The target is a winged helix-turn-helix domain-containing protein from Paenibacillaceae.

Target sequence: MLDIDNYCLRNDGKSFTVTPVECRLLELFMQNPDRVLTKREIYKHVWNHENFDDNNLSVFISKLRSILEPTEGSLHYLHTIRGIGYRFSGDGQ

Starting minibinder sequence: PSSARLVYLEIKRPRNKRGERVAIITYEVEERGGRRRQGTIEAPDSEIVATIRSILAAVREASRNQ

Structure prediction before any mutation:
């Protein structure tokens, strides 16, 4: 029992809330491990072609990376393929 | 009606009593007909991906047959 976490334990790291759109992004990557998904493919599946903003995608990728990769260790689940898109590594490499 | 889908995820990373980071994952699934159900899973910090994949697999299984 954590005694309400009222002094040092509350700064134990980040809390992330994942929206329905971000859940679709997670699902897309996890159903396509080890494939490079182009930005166009991602927009088609996740945003329904209505929000084609590279800034939105890069923000979501950064958030997912923070969620998926452990706070310690060398596992890297989301890889940026410059100019093309992103790849989800099924085993963290 | 469409299949069940994961619509919400909340991830917290507290330390346990041994000082180790763990992940507390709360999820919400919208089922066919719009009903929502929630669950919570505790996992080691290094197992977040495996845990999320398991949640997604369970959602897909529920969608497929009931």
């Amino acid at each position: 029992m954590l005694d309400i976490d009222n002094y040092c334990l509350r700064n134990d790291g980040k809390s992330f809330t994942v929206t329905p759109v971000e859940c679709r992004l997670l699902e897309l990557f996890m159903q396509n491990p080890d494939r490079v998904l182009t930005k166009r493919e991602i927009y088609k599946h996740v945003w329904n072609h209505e929000n084609f903003d590279d800034n939105n995608l890069s923000v979501f990728i950064s958030k997912l990376r923070s969620i998926l990769e452990p706070t310690e260790g060398s596992l890297h689940y989301l890889h940026t393929i410059r100019g093309i898109g992103y790849r989800f590594s099924g085993d963290g490499q | 009606p469409s299949s069940a889908r994961l619509v919400y995820l909340e991830i917290k990373r507290p330390r346990n009593k041994r000082g180790e980071r763990v992940a507390i994952i709360t999820y919400e699934v919208e089922e066919r007909g719009g009903r929502r159900r929630q669950g919570t899973i505790e996992a080691p910090d290094s197992e977040i991906v495996a845990t999320i994949r398991s949640i997604l697999a369970a959602v897909r299984e529920a969608s497929r047959n009931q």

All structures and outcomes here are computed rather than measured, so real binding may differ.

Does methionine in place of the binder's Leu9 enhance binding to the target? Yes, predicted binding is greatly enhanced. Both residues, on the binder's first strand, form a backbone hydrogen bond with target Val18 and rest against it. Elsewhere, binder Ile11 and Ile48 gain contact with target Val18 and Leu68, respectively, and binder Arg5 is no longer near the like-charged target Arg24. Flexible methionine may let the surfaces settle together better. This variant becomes the working design.

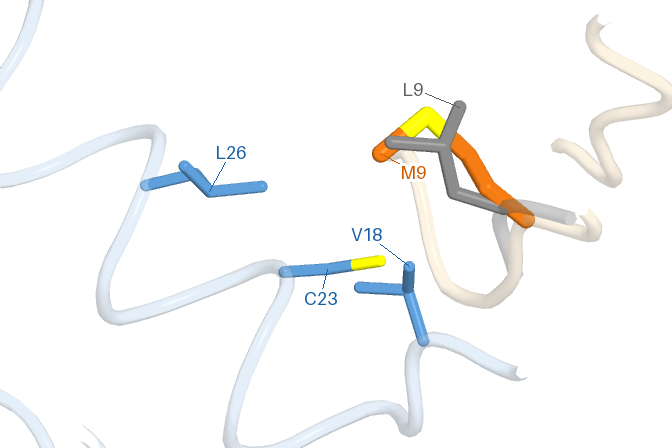
Methionine (orange) in place of binder Leu9 (gray), with target Val18, Cys23 and Leu26 in blue. Throughout, dashed lines are the polar contacts of just the one model drawn; the text follows the consensus of the predictions, so the two can differ.

Could lysine in place of binder Arg18 give a tighter hold? No, the modelled hold stays similar. The replacement preserves a positive charge at a loop position where neither residue steadily touches the target. The working design keeps arginine.

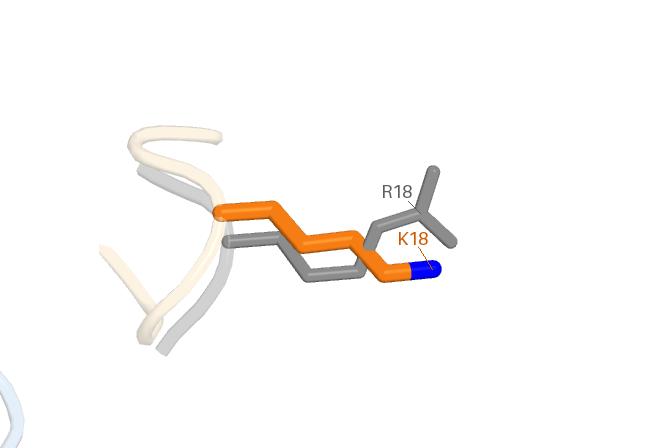
Lysine in place of binder Arg18, with the old binder laid onto the new pose and no target residue close enough to draw.

How does a binder with arginine in place of Lys12, glutamate in place of Arg21 and leucine in place of Ile52 look? Poor: predicted binding deteriorates. Strand position 12 shifts from target Ser15 to Tyr7, loop position 21 loses its hydrogen bond and packing with target Thr71, and helix position 52 reaches target Leu26 as well as Met30. Binder Val49 and Arg53 also lose contact with target Phe88 and Met30, respectively. No single replacement can be blamed, and none is kept.

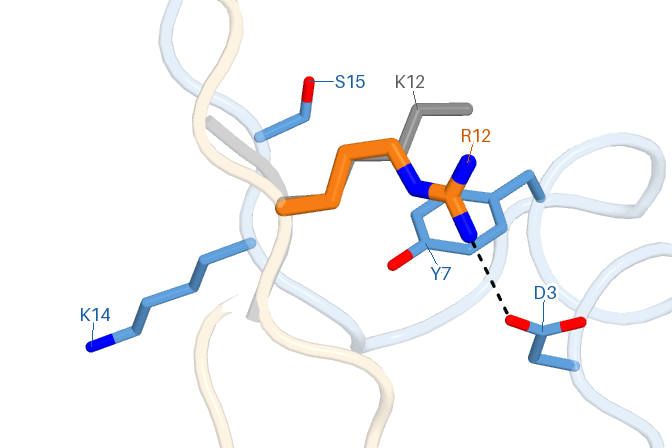
Arginine in place of binder Lys12, with target Asp3, Tyr7, Lys14 and Ser15.

Should we expect tryptophan in place of Val7, tyrosine in place of Ile11 and serine in place of Arg15 to leave the binder's hold intact, or change it? Change it, and much for the worse in the prediction. Beforehand, binder Val7 and Arg15 only graze the target, while Ile11 pairs its backbone with target Phe16 and leans on Val18. The variant cannot be placed reliably, so its contacts are unknown. Bulky rings may disturb the strand pairing, but the replacements are not tested separately. All are discarded.

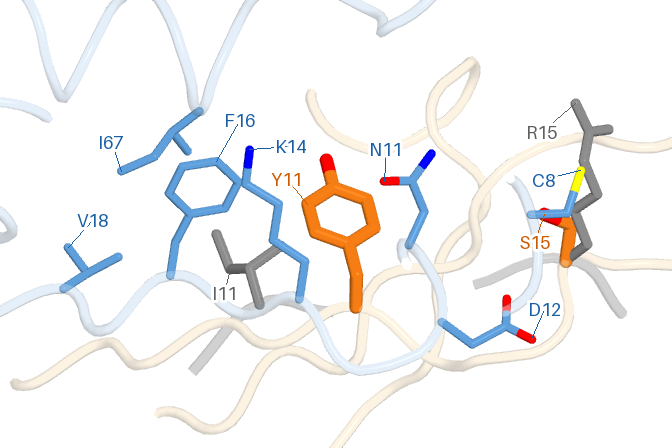
Tyrosine in place of binder Ile11 and serine in place of Arg15, laid onto the earlier design's pose beside target Cys8, Asp12, Phe16, Val18 and Ile67.

What happens if we go with alanine in place of binder Arg53? Predicted binding gets much weaker. From the binder's helix, arginine lies against target Met30, which alanine scarcely reaches. Binder Arg13 and Asp45 also lose hydrogen bonds to the target backbone. Arginine has a hydrocarbon stem beneath its charged tip, and that stem may provide useful packing here. Arg53 stays.

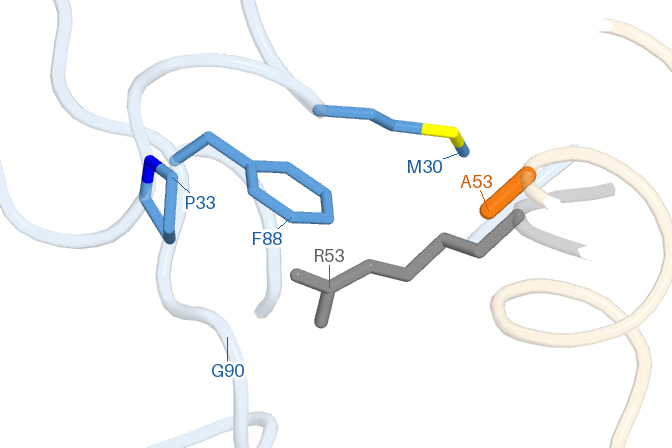
Alanine in place of binder Arg53, with target Met30, Pro33, Phe88 and Gly90.

Does methionine in place of binder Ser46 enhance binding? No, computed binding is essentially unaltered. This loop serine only brushes target Pro70, and the longer methionine merely skims Pro70 and Leu75, apparently finding nowhere to bury itself. The working design is unchanged.

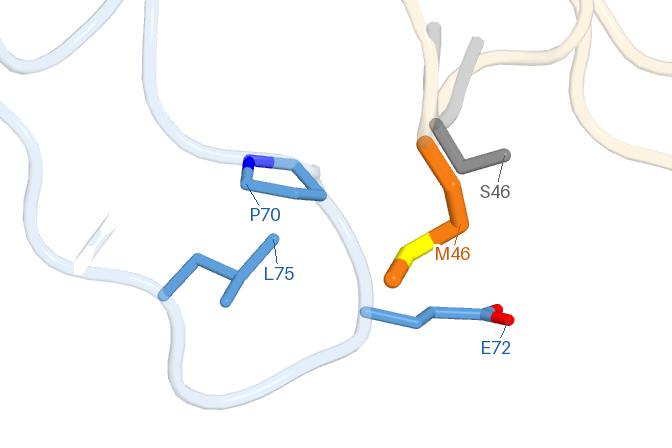
Methionine in place of binder Ser46, with target Pro70, Glu72 and Leu75.

Could valine in place of Arg5, leucine in place of Val7 and asparagine in place of Leu56 tighten the binder's hold? No, the predicted hold is far looser. The two strand positions have little or no target contact before or after. In the helix, Leu56 covers target Glu27 and Met30, whereas asparagine keeps only Glu27. Binder Tyr8 also loses its packing with target Thr17, although binder Arg60 gains a salt bridge to target Glu27. Uncovering Met30 is a plausible cause that this variant alone cannot establish. None of the replacements is kept.

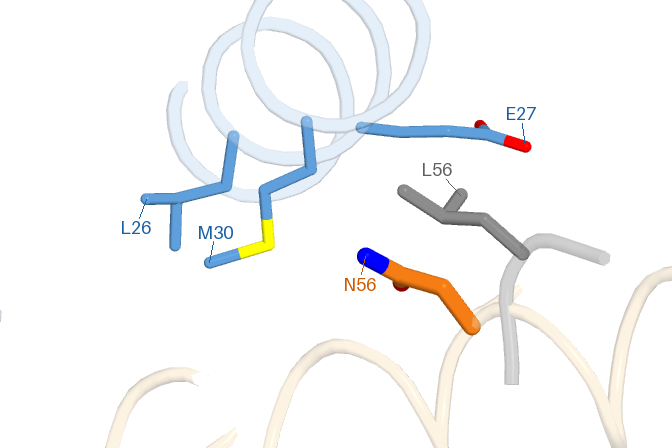
Asparagine in place of binder Leu56, with target Leu26, Glu27 and Met30.

How does tyrosine in place of binder Lys12 look for binding? Unremarkable, with little change predicted. This strand position trades contact with target Ser15 for Gly13 and Lys14. Nearby, binder Glu10 gains a hydrogen bond to target Thr17, and binder Arg13 moves its packing from target Ile67 to Phe16. The exchanges seem to balance, and lysine stays.

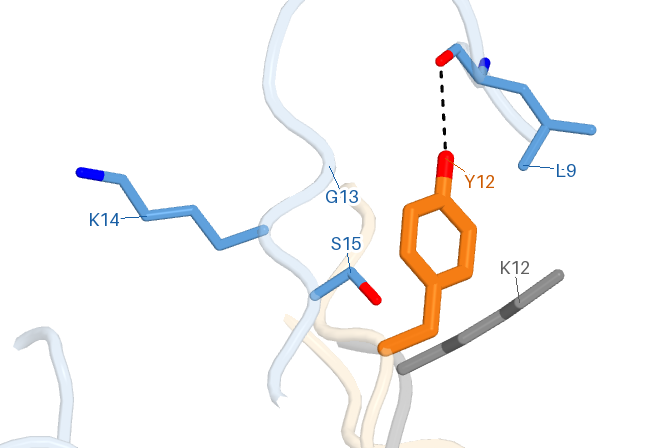
Tyrosine in place of binder Lys12, with target Leu9, Gly13, Lys14 and Ser15.

Should we expect glutamate in place of Arg5, glutamine in place of Lys12 and proline in place of Val49 to leave the binder's hold intact, or change it? Change it, for the better according to the prediction. Where arginine has no steady partner, binder Glu5 forms a salt bridge with target Arg24. Binder Gln12 only grazes target Ser15, against which lysine rests. In the helix, Pro49 retains valine's contacts with target Leu68 and Tyr77 but not Phe88. Binder Met9 and Ile11 gain packing with target Cys23 and Phe16, respectively, while some other contacts lapse. The credit belongs to the combination, which becomes the working design.

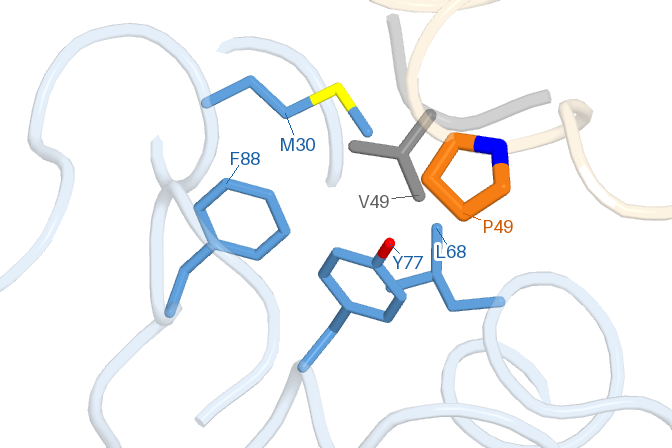
Proline in place of binder Val49, with target Met30, Leu68, Tyr77 and Phe88.

What happens with tyrosine in place of binder Leu56? Very little: modelled binding is roughly unchanged. Tyrosine preserves the packing against target Glu27 and Met30, adds Leu26 and hydrogen bonds to the backbone of Cys23. The target helix seems to have room for a ring, yet extra contacts need not make a better design. Leucine stays.

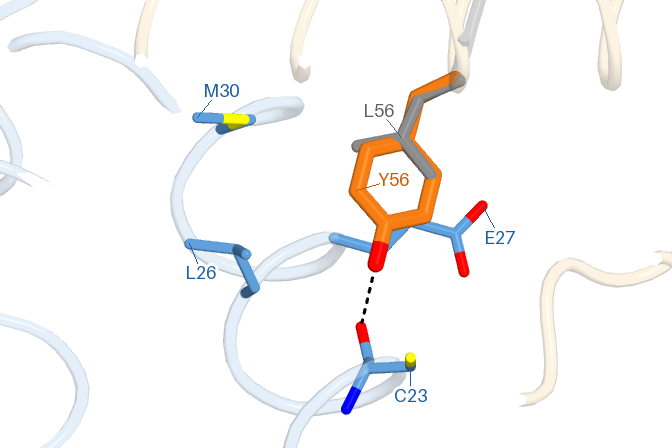
Tyrosine in place of binder Leu56, with target Cys23, Leu26, Glu27 and Met30.

Does methionine in place of binder Arg13 enhance binding? No, predicted binding is about the same. Both loop residues touch target Pro70 and hydrogen bond to the backbone of target Lys14. Methionine also nestles against Lys14 and Phe16, while binder Glu5 loses its salt bridge. A positive charge appears dispensable at position 13, but the working design keeps arginine.

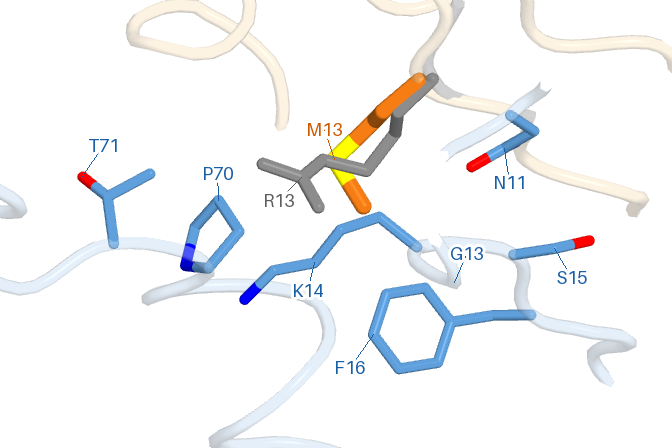
Methionine in place of binder Arg13, with target residues including Lys14, Phe16 and Pro70.

Could asparagine in place of binder Leu56, on its own, give a tighter hold? No, the computed hold is far looser. Leucine sits against target Glu27 and Met30, but this variant's placement is too uncertain for contacts to be read. Since leucine and tyrosine both serve here, the likely need is a sizeable nonpolar surface, which small, polar asparagine lacks. The replacement is dropped.

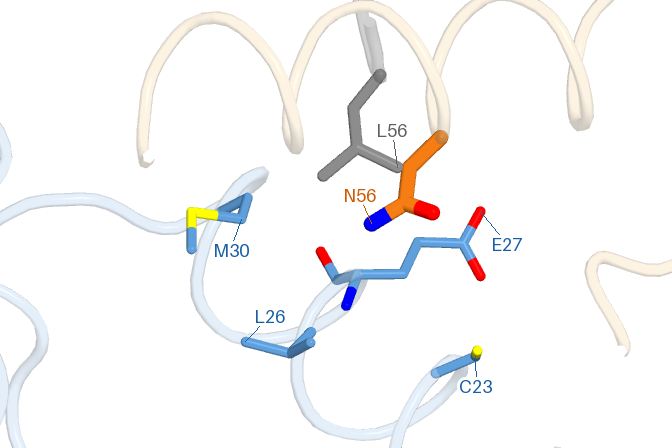
Asparagine in place of binder Leu56, with target Cys23, Leu26, Glu27 and Met30.

How does a binder with isoleucine in place of Leu6, tryptophan in place of Arg53 and tyrosine in place of Leu56 look? Poor: binding is expected to deteriorate. Strand position 6 touches target Cys23 either way, and binder Tyr56 repeats its broader contacts along the target helix. Binder Trp53, however, leaves target Met30 for Pro33, Phe88 and Gly90, and the salt bridge to target Arg24 disappears. Tyrosine alone is neutral, so suspicion falls on the other replacements or their combination. The working design stands.

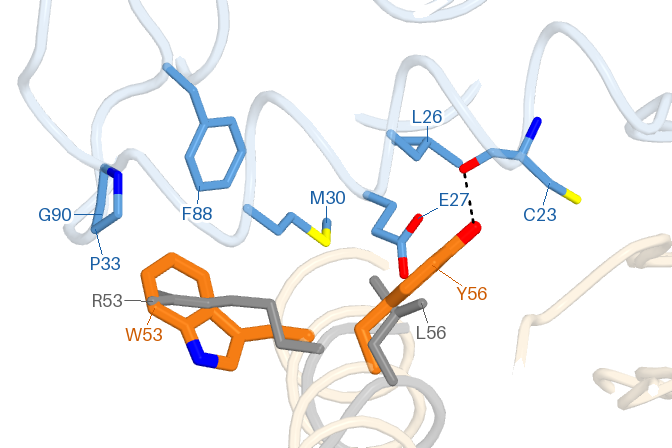
Tryptophan in place of binder Arg53 and tyrosine in place of Leu56, with target residues including Cys23, Met30, Pro33 and Phe88.

Should we expect tyrosine in place of binder Lys17 to leave binding intact, or change it? Leave it intact, the prediction says. This loop lysine hydrogen bonds to the backbone of target Asp5 and lies along Asn6 and Tyr7. Tyrosine retains only the contact with Tyr7, and the contacts do not explain why the losses cost so little. Lysine remains.

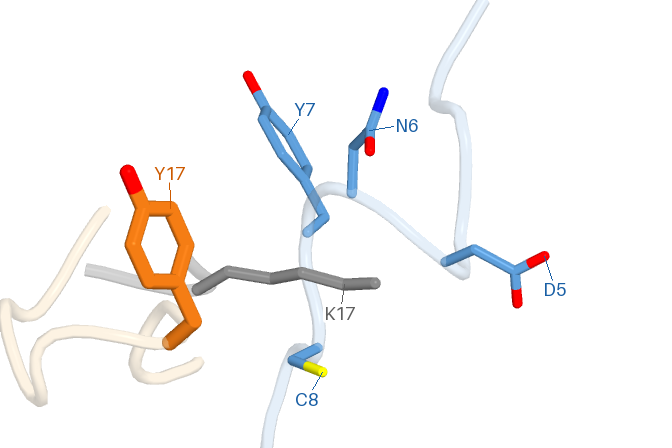
Tyrosine in place of binder Lys17, with target Asp5, Asn6, Tyr7 and Cys8.

What happens if tryptophan in place of binder Arg53 is the only replacement? Predicted binding gets much weaker. Tryptophan still touches target Met30 and even hydrogen bonds to its backbone. Farther away, though, binder Glu5 and Arg15 lose their salt bridges to target Arg24 and Asp12, and binder Ile11 loses its packing with target Phe16. The rigid ring may shift the whole binder. Given that alanine also fares badly, this site seems to suit a long, flexible side chain, and arginine is retained.

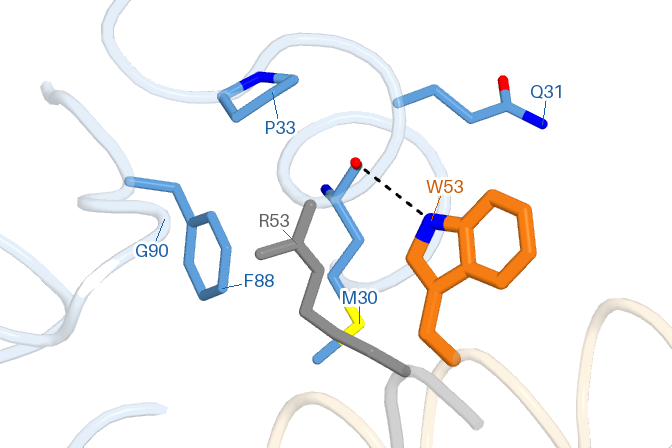
Tryptophan in place of binder Arg53, with target Met30, Gln31, Pro33, Phe88 and Gly90.

Does glutamine in place of binder Glu5 enhance binding? No, modelled binding is essentially unaltered. Similar in size but uncharged, glutamine gives up the salt bridge with target Arg24 and only brushes Arg24 and Glu27. The bridge apparently contributes little, as is common when water competes for charged groups. Glutamate stays.

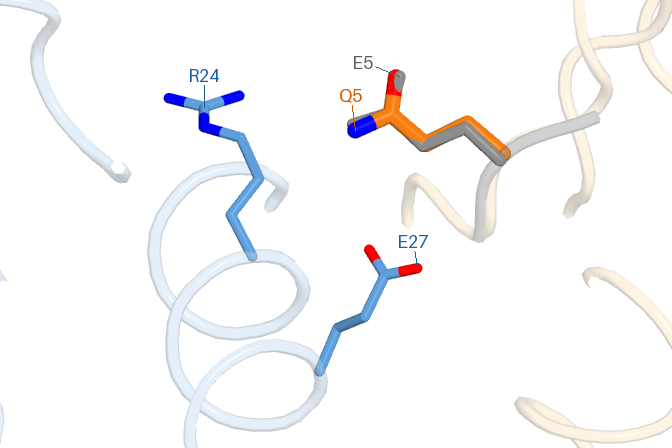
Glutamine in place of binder Glu5, with target Arg24 and Glu27.

Could alanine in place of binder Glu5 give a tighter hold? No, the predicted hold stays similar. Alanine loses the bridge to target Arg24 and finds no lasting contact, while binder Glu10 gains a hydrogen bond and packing with target Thr17. This again suggests that the salt bridge is not what drives the earlier combined gain. Alanine is not adopted.

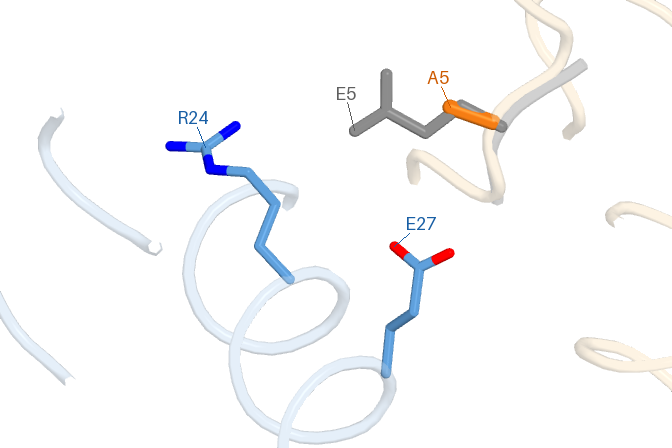
Alanine in place of binder Glu5, with target Arg24 and Glu27.

How does a binder with lysine in place of Ser46, tryptophan in place of Arg53 and tyrosine in place of Leu56 look? Poor: computed binding deteriorates. Loop position 46 has no steady partner either way, Trp53 keeps contact with target Met30, and Tyr56 again spreads along the target helix. Meanwhile, binder Leu6 and Met9 lose their packing with target Cys23, and Glu5 loses its salt bridge. The setback is smaller than with tryptophan alone, so tyrosine may cushion it, though that pair is never tested by itself. The variant is set aside.

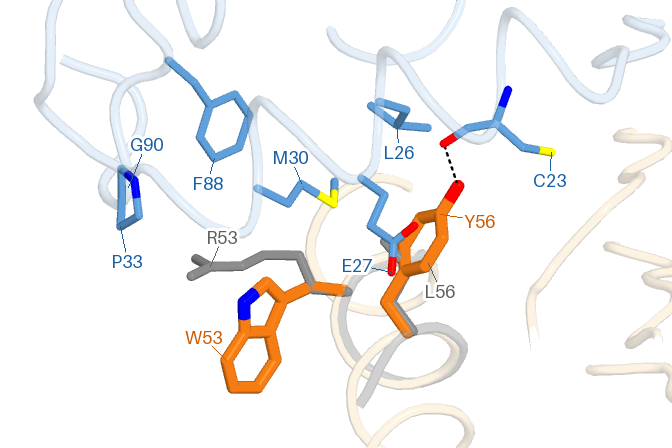
Tyrosine in place of binder Leu56 and tryptophan in place of Arg53, with target residues including Cys23, Leu26, Glu27, Met30 and Phe88.

The best design overall carries glutamate in place of Arg5, methionine in place of Leu9, glutamine in place of Lys12 and proline in place of Val49. It is predicted to bind far better than the starting binder, and its interface is modelled with confidence.

Final sequence: PSSAELVYMEIQRPRNKRGERVAIITYEVEERGGRRRQGTIEAPDSEIPATIRSILAAVREASRNQ

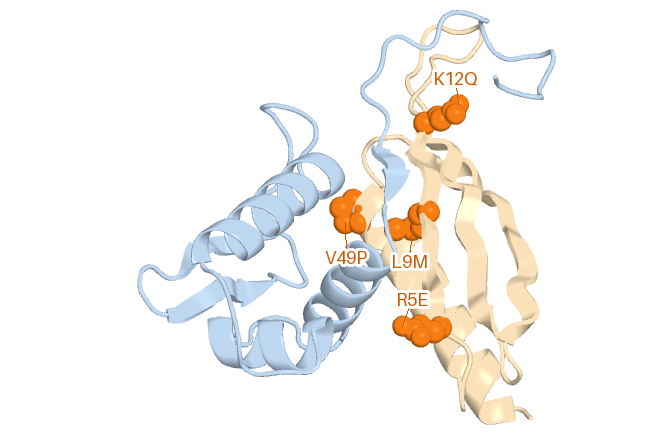
The whole final complex, with the target pale blue, the binder pale orange and side chains that differ from the start as orange spheres.

The predictions favor a binder whose first strand pairs its backbone with target Val18 and Phe16 through positions 9 and 11, both bearing nonpolar side chains. Methionine at 9 is the one replacement that brings a gain by itself. Binder Leu6 and Tyr8 add packing against target Cys23 and Thr17, while the following loop and neighboring strands gather around target Tyr7.

On the binder's helix, the favored arrangement has a compact nonpolar residue such as Pro49 against target Leu68 and Tyr77, with binder Ile52, Arg53 and Leu56 surrounding target Met30. Position 53 does best with long, flexible arginine, and position 56 with a large, mostly nonpolar leucine or tyrosine.

The predictions argue against alanine or tryptophan at binder position 53, asparagine at 56 and, less certainly, bulky rings at 7 and 11 together. Single replacements tried at 5, 12, 13, 17, 18 and 46 make little difference. Overall, they favor preserving the strand pairing and the fit around target Met30 over adding contacts at the edges.